The starting design was a 117-residue nanobody modelled against a largely helical site on an aldolase from Methylocystaceae. All structures and binding effects described here were computed, and none was measured.

Target sequence: MFETRERAEEAKYVHQRDVAFHVRALRDRMFGRWAARLMGMRNEAVEHYARYLAVSDIDGDDGQLIMVVRENLADFGVVGHRASEGRLRRKLERFHDIARTHLGATP

Starting nanobody: QVQLAESGGGLVQPGGSLRLSCSASGGDYNPKYTGWYRQAPGKQRELVASIFSGFPEFTNYADSVKGRFTISRDNVEKRVYLEMNNLKPEDTAVYYCNAVGRVTEYWGQGTQVTVSS

Modelled complex:
């Protein structure tokens, strides 16, 4: 009895974490594509940057993710208000909402 | 104006190795994204390997070459290499290097790699 309930709780926890991981991965790919195009990348380079960004987001720290993208943008000459932390955070939040909707995730 | 040049192509037997090199001439050139593409006759050009020299550095490989090919960058000489080991007939193609700069994308003219008995 107690083991069955505990296993059910563990299964729910694992499922919820798996959904959140996939939402974050999809969000990061969309954010990476947008940033790559801003850097002047085209075609397959856009997808490879997007994969790079999603794979590199190990800790789930959005502040660190934004800092990495700002540094990459600066390397490509994209600076100032076009690459401000506020703009990047708003874009990331928008892509997060889109990814949640696409994957059917609930709050 | 920046121009890319590939070298190191040629004819090799199955199981052999080649090292391709991509260098640039003209203008200021220090791209953060560089890739190797290949195109076999009658097929679409495909990405083989890419390297992003931002922080952190990141490499990516097509599944068909993973474990056999290695991309690397010499930041001092501003060259990008593709080490190709355990070559197969399916690797026969024209290989192109590609780089993304601040305002534009650059392509080389290509180098032929032929893997045949």
């Amino acid at each position: 009895m107690f083991e069955t309930r505990e296993r059910a709780e563990e299964a729910k926890y694992v499922h919820q974490r798996d959904v959140a991981f996939h939402v974050r991965a999809l969000r990061d790919r969309m954010f990476g594509r947008w940033a790559a195009r801003l850097m002047g990348m085209r075609n397959e380079a856009v997808e490879h940057y997007a994969r790079y960004l999603a794979v590199s987001d190990i800790d789930g720290d959005d502040g660190q993710l934004i800092m990495v993208v700002r540094e990459n943008l600066a390397d490509f000459g994209v600076v100032g208000h076009r690459a401000s932390e506020g703009r990047l955070r708003r874009k990331l939040e928008r892509f997060h909402d889109i990814a949640r909707t696409h994957l059917g995730a609930t709050p | 104006q920046v121009q890319l040049a590939e070298s190191g192509g040629g004819l090799v037997q199955p199981g052999g190795s080649l090292r391709l090199s991509c260098s640039a001439s003209g203008g200021d050139y220090n791209p953060k994204y560089t890739g190797w593409y290949r195109q076999a006759p009658g097929k679409q050009r495909e990405l083989v390997a890419s390297i992003f020299s931002g922080f952190p550095e990141f490499t990516n490989y097509a599944d068909s070459v993973k474990g056999r090919f290695t991309i690397s960058r010499d930041n001092v000489e501003k060259r990008v290499y593709l080490e190709m080991n355990n070559l197969k007939p399916e690797d026969t193609a024209v290989y192109y290097c590609n780089a993304v700069g601040r305002v534009t994308e650059y392509w080389g003219q290509g180098t032929q790699v032929t893997v045949s008995s």

Numbering runs sequentially along each chain, without an antibody scheme. The nanobody's CDR2 residue Phe52 sat among the target's Met41, Tyr49, Tyr52, Asn72 and Phe76, while its neighbours Phe55 and Phe58 met target Tyr52. In CDR1, Lys32 rested against target Asp75 and Phe76, and Tyr33 against Ala45 and His48. From CDR3, Val100 reached target Met41 and Arg102 reached Phe76. Framework residues added contacts with the target's Glu44, His48 and Arg51. This design was the first baseline.

The first mutant changed arginine 102 and glutamate 105, both in CDR3, to aspartate. It was predicted to weaken binding. Arg102 had lain against target Phe76, and Glu105 had grazed target Arg42. The mutant could not be placed reliably, but a short, charged aspartate would plausibly cover an aromatic ring poorly.

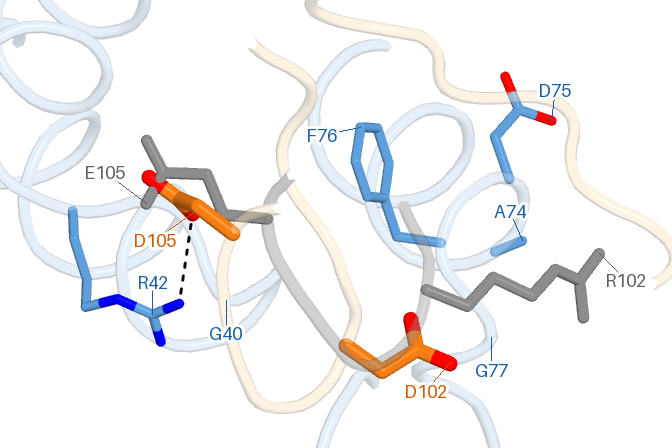
Arginine 102 and glutamate 105 to aspartate near target Arg42 and Phe76, with old side chains gray, new ones orange and target residues blue. Throughout, dashed lines are the polar contacts of just the one model drawn; the text follows the consensus of the predictions, so the two can differ.

Asparagine 30 to serine with valine 100 to isoleucine was predicted to strengthen binding. Position 30 had no consistent contact in either form. Ile100 kept valine's contact with target Met41 and also reached Phe76, suggesting that the extra carbon helped fill a hydrophobic gap. This mutant became the baseline.

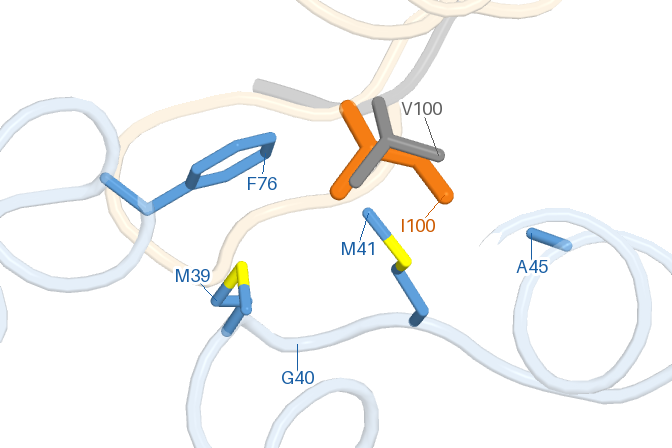
Valine 100 to isoleucine, with target Met41 and Phe76.

The next mutant combined serine 50 to tyrosine, phenylalanine 52 to tryptophan, phenylalanine 58 to tyrosine and arginine 102 to methionine. The set was predicted to be severely damaging, and gave no trustworthy pose. In the baseline, Ser50 hydrogen-bonded to target His48, Phe52 was closely surrounded, and Phe58 lay along target His48, Arg51, Tyr52 and Val55. Enlarging all three may have overcrowded the interface.

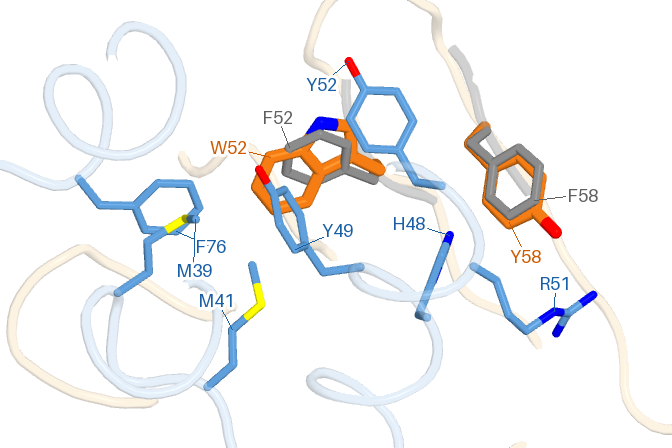
Phenylalanine 52 to tryptophan and phenylalanine 58 to tyrosine, overlaid on the baseline pose near target His48, Tyr49 and Tyr52.

Proline 31 to isoleucine, phenylalanine 55 to arginine, glycine 101 to tyrosine and valine 103 to threonine were together predicted to strengthen binding greatly. Arg55 kept the backbone hydrogen bond to target Tyr52 and added a salt bridge to Glu71, a plausible source of the gain. Ile31 and Tyr101 made no lasting contact, and Thr103 stayed on target Met39 while leaving Gly40. Elsewhere, the nanobody's Tyr33 reached target Met41 and its Ile100 reached Gly40. All four substitutions entered the baseline.

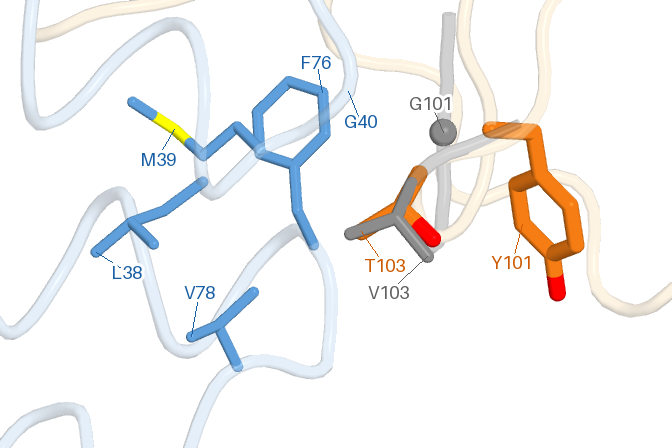
Valine 103 to threonine and glycine 101 to tyrosine, with target Met39, Gly40 and Phe76.

For tyrosine 33 to phenylalanine, arginine 55 to tyrosine, phenylalanine 58 to leucine and glutamate 105 to aspartate, the prediction was much weaker binding. Phe33 kept tyrosine's contacts and added target Phe76, but neutral Tyr55 could not form the salt bridge to target Glu71, and the smaller Leu58 fell short of target Val55. Asp105 remained peripheral. The lost charge pair and thinner packing may both have contributed.

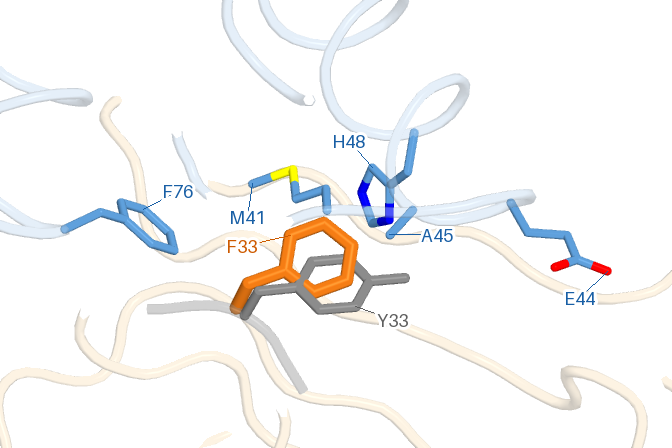
Tyrosine 33 to phenylalanine, with target Met41, Ala45, His48 and Phe76.

Phenylalanine 52 to leucine with threonine 59 to aspartate was predicted to be highly damaging. The nanobody shifted to a different pose, in which Leu52 met target Leu53 and Val68 and had left Met41, His48 and Phe76. Asp59 lost threonine's faint contact with target His48. Hydrophobic character without the flat ring may have been insufficient to hold the original arrangement.

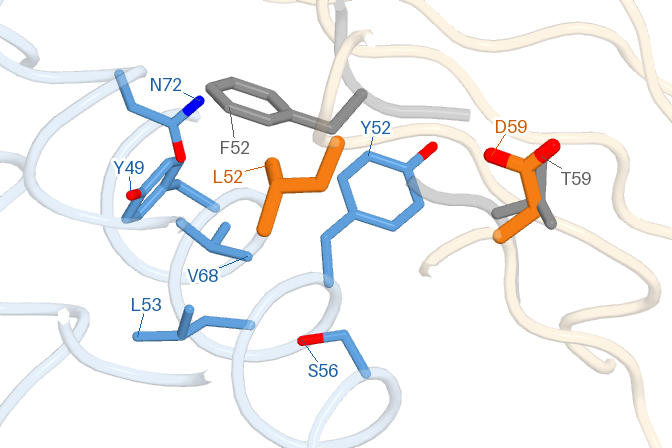
Phenylalanine 52 to leucine and threonine 59 to aspartate, with the old binder overlaid on the new pose near target Tyr52, Leu53 and Val68.

Another mutant carried phenylalanine 52 to isoleucine, arginine 55 to tyrosine, phenylalanine 58 to tyrosine and isoleucine 100 to valine. Predicted binding weakened sharply, and no dependable pose emerged. The substitutions removed the central ring, the charge facing target Glu71 and some bulk beside target Phe76, so there were several possible causes.

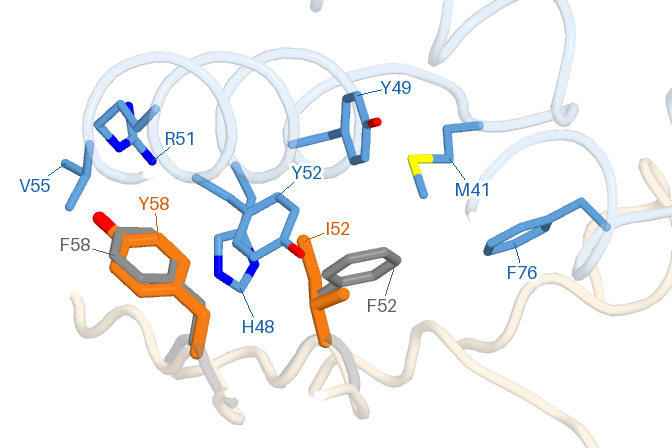
Phenylalanine 52 to isoleucine and phenylalanine 58 to tyrosine, with target Met41, His48, Tyr52 and Phe76.

Lysine 32 to asparagine, paired with phenylalanine 58 to tyrosine, was predicted to weaken binding. Tyr58 reproduced phenylalanine's contacts, with no new partner for its hydroxyl. The shorter, uncharged Asn32 kept target Phe76 but lost Asp75, and Ile100 slipped off target Gly40. A new salt bridge from Arg55 to target Asp75 apparently did not compensate.

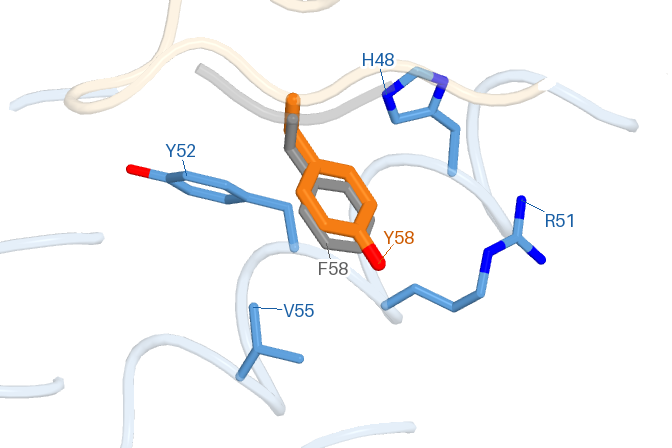
Phenylalanine 58 to tyrosine, with target His48, Arg51, Tyr52 and Val55.

Serine 30 to arginine with phenylalanine 52 to histidine was predicted to be very damaging. The model could not settle on a pose. Ser30 had only brushed target Asp75, whereas Phe52 had been central, and a smaller, more polar ring probably suited its methionine and aromatic neighbours poorly.

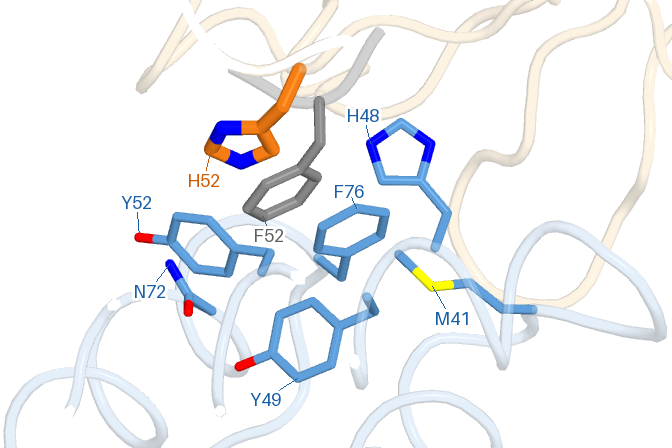
Phenylalanine 52 to histidine, overlaid on the baseline pose among target Met41, Tyr49, Tyr52 and Phe76.

Changing tyrosine 33 to valine and threonine 59 to leucine was predicted to weaken binding greatly, and left the pose uncertain. Thr59 had scarcely met the target, while Tyr33 had spanned target Met41, Ala45 and His48. A short, branched valine seemed unlikely to cover that surface.

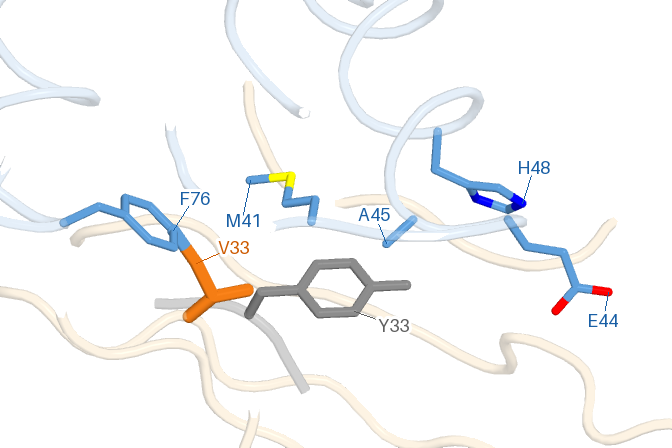
Tyrosine 33 to valine, with target Met41, Ala45 and His48.

With phenylalanine 52 to tyrosine and arginine 55 to alanine, binding was predicted to weaken substantially. The nanobody's new Tyr52 hydrogen-bonded to target Asn72 and Asp75 but gave up packing against target Met41, His48, Tyr49 and Tyr52. Ala55 lost the salt bridge to target Glu71, and both Tyr33 and Ser50 left target His48. New polar contacts, including a salt bridge from Lys32 to target Asp75, seemed a poor exchange for these losses.

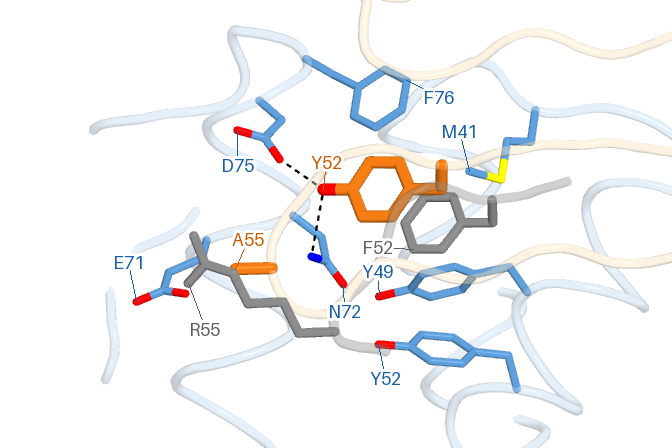
Phenylalanine 52 to tyrosine and arginine 55 to alanine, with target Glu71, Asn72, Asp75 and Phe76.

Isoleucine 100 to leucine with arginine 102 to phenylalanine was predicted to be strongly damaging. Leu100 kept isoleucine's partners, and Phe102 lay more firmly on target Phe76 and Gly77 than arginine had. However, Tyr33 and Phe52 both lost target His48, and Arg55 lost its backbone hydrogen bond to target Tyr52. Reshaping CDR3 may have displaced the other loops.

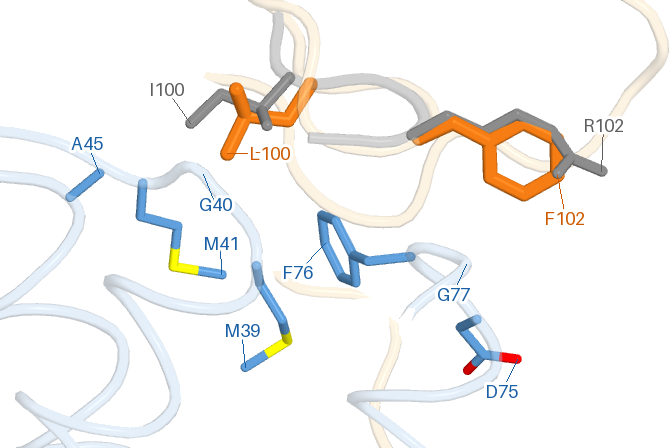
Isoleucine 100 to leucine and arginine 102 to phenylalanine, with target Met41, Phe76 and Gly77.

Threonine 34 to valine with proline 56 to isoleucine was predicted to be advantageous. Like threonine, Val34 had no regular target contact. Ile56 packed against target Tyr52, which proline had only skimmed, and Arg55 gained target Val68, although Tyr33 lost target Met41. Broader hydrophobic contact from CDR2 was a likely explanation. Both substitutions were carried into the baseline.

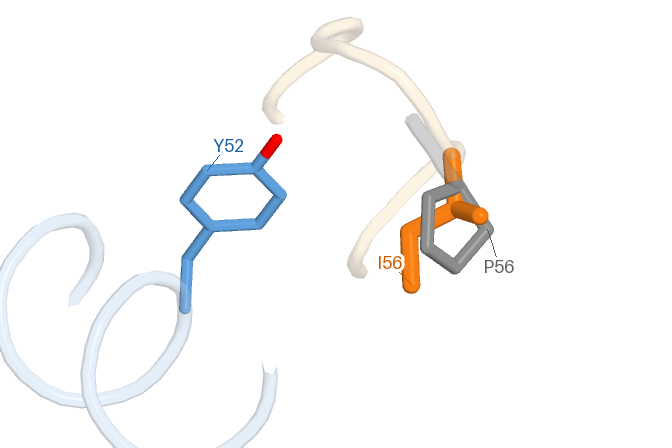
Proline 56 to isoleucine, with target Tyr52.

Aspartate 28 to isoleucine, lysine 32 to asparagine, arginine 55 to tyrosine and arginine 102 to leucine were jointly predicted to weaken binding severely. Position 28 stayed clear of the target, and Leu102 settled against target Phe76. Asn32 lost target Asp75, while Tyr55 lost Val68 and Glu71. Removing positive side chains beside these two acidic residues probably outweighed the added packing.

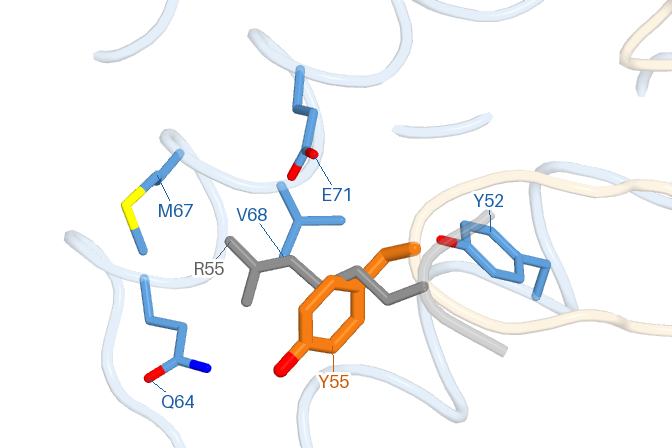
Arginine 55 to tyrosine, with target Tyr52, Val68 and Glu71.

Isoleucine 51 to leucine with glutamate 105 to aspartate was predicted to be tolerated, leaving binding about the same. Position 51 only brushed target His48 in either form. The shorter Asp105 lost the salt bridge that Glu105 made to target Arg42 in this baseline, and Ile100 left target Gly40, suggesting that these peripheral contacts mattered little. The baseline was retained.

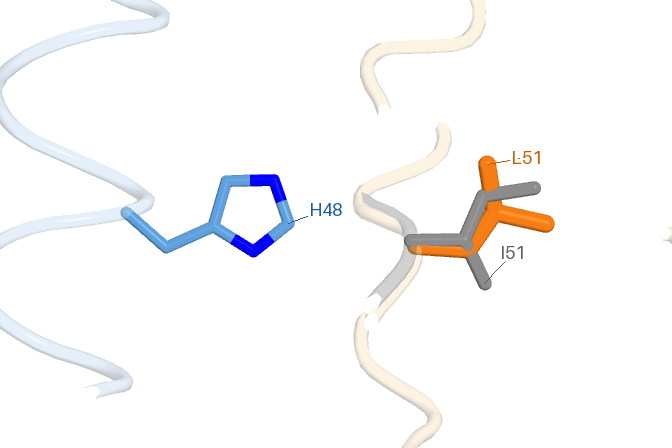
Isoleucine 51 to leucine, with target His48.

Tyrosine 33 to aspartate with arginine 55 to isoleucine was predicted to do heavy damage to binding. No credible pose was found. The pair replaced the ring on target Ala45 and His48 with a small acid and left no polar side chain at position 55 for target Glu71, and either change could have been costly.

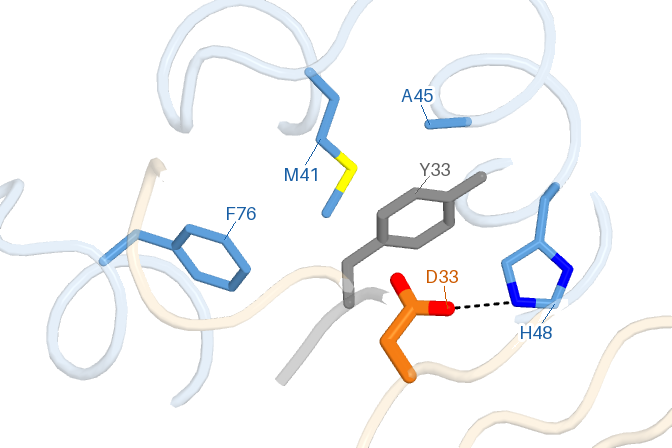
Tyrosine 33 to aspartate, with target Ala45 and His48.

When tyrosine 33 and isoleucine 100 were both changed to valine, predicted binding was far weaker. Val100 retained isoleucine's partners. Val33 contacted target Met41 and Phe76 in place of Ala45 and His48, and the nanobody's Phe52 also lost target His48. Poorer coverage of that histidine may have contributed.

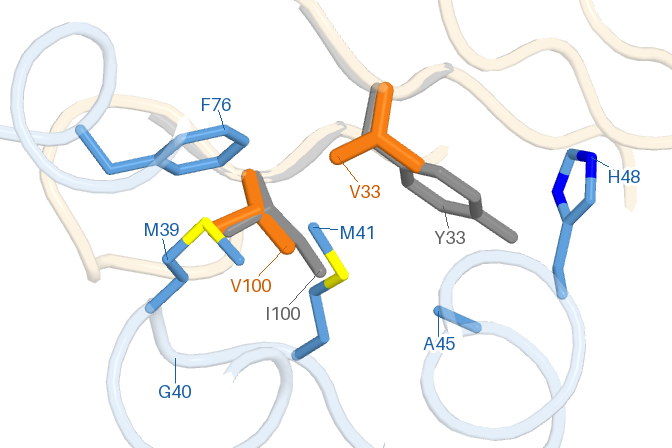
Isoleucine 100 and tyrosine 33 to valine, with target Met41, Ala45, His48 and Phe76.

Serine 50 to histidine, arginine 55 to glutamine, isoleucine 56 to phenylalanine and isoleucine 100 to phenylalanine were together predicted to be tolerated, with little net change. His50 kept the hydrogen bond to target His48 and added packing there and on Glu44. Gln55 replaced the salt bridge to target Glu71 with a hydrogen bond. Phe56 extended to target Val55 and Ser56, and Phe100 to target Ala45, but Phe52 and Asn60 lost their packing on target His48. Gains and losses appeared to cancel, and the baseline stood.

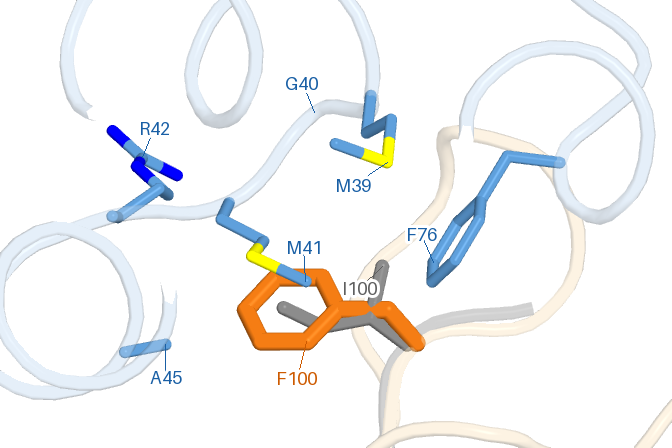
Isoleucine 100 to phenylalanine, with target Met41, Ala45 and Phe76.

The best design overall was the baseline established by threonine 34 to valine and proline 56 to isoleucine. It also carried Ser30, Ile31, Arg55, Ile100, Tyr101 and Thr103. It had a confidently modelled interface and was predicted to bind far more strongly than the starting nanobody.

Final nanobody: QVQLAESGGGLVQPGGSLRLSCSASGGDYSIKYVGWYRQAPGKQRELVASIFSGRIEFTNYADSVKGRFTISRDNVEKRVYLEMNNLKPEDTAVYYCNAIYRTTEYWGQGTQVTVSS

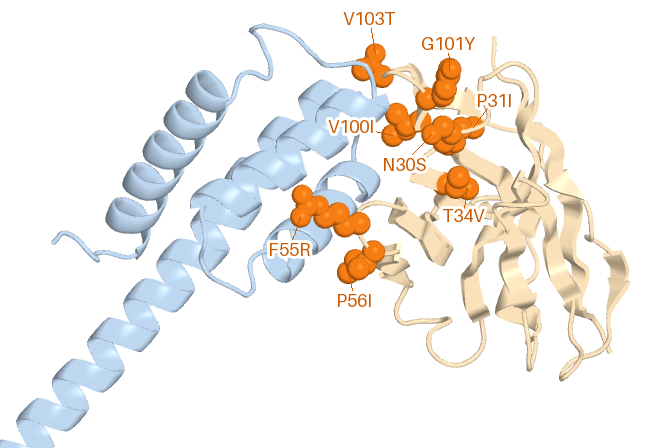
The whole final complex, with the target pale blue, the nanobody pale orange and side chains that differ from the start as orange spheres.

Because every mutant combined substitutions, the preferences at individual positions remained inferences. The predictions favored a core of nanobody aromatics: Phe52 among target Met41, Tyr49, Tyr52 and Phe76, Tyr33 on target Ala45 and His48, and Phe58 along the helix from target His48 to Val55. Around that core they favored hydrophobic side chains, with Ile100 against target Met41 and Phe76 and Ile56 against target Tyr52. Position 55 fared best with a long polar side chain reaching target Glu71, arginine in the best design, with glutamine tolerated in one combination. Lys32 suited the edge by target Asp75, and a hydrogen-bonding residue at position 50 suited target His48.

The predictions disfavored every mutant that replaced the nanobody's Lys32, Tyr33, Phe52, Phe58 or Arg102, although the light contacts of Arg102 did not explain its place on that list. They also argued against alanine, isoleucine or tyrosine in place of Arg55, and against adding peripheral contacts at the cost of the aromatic core.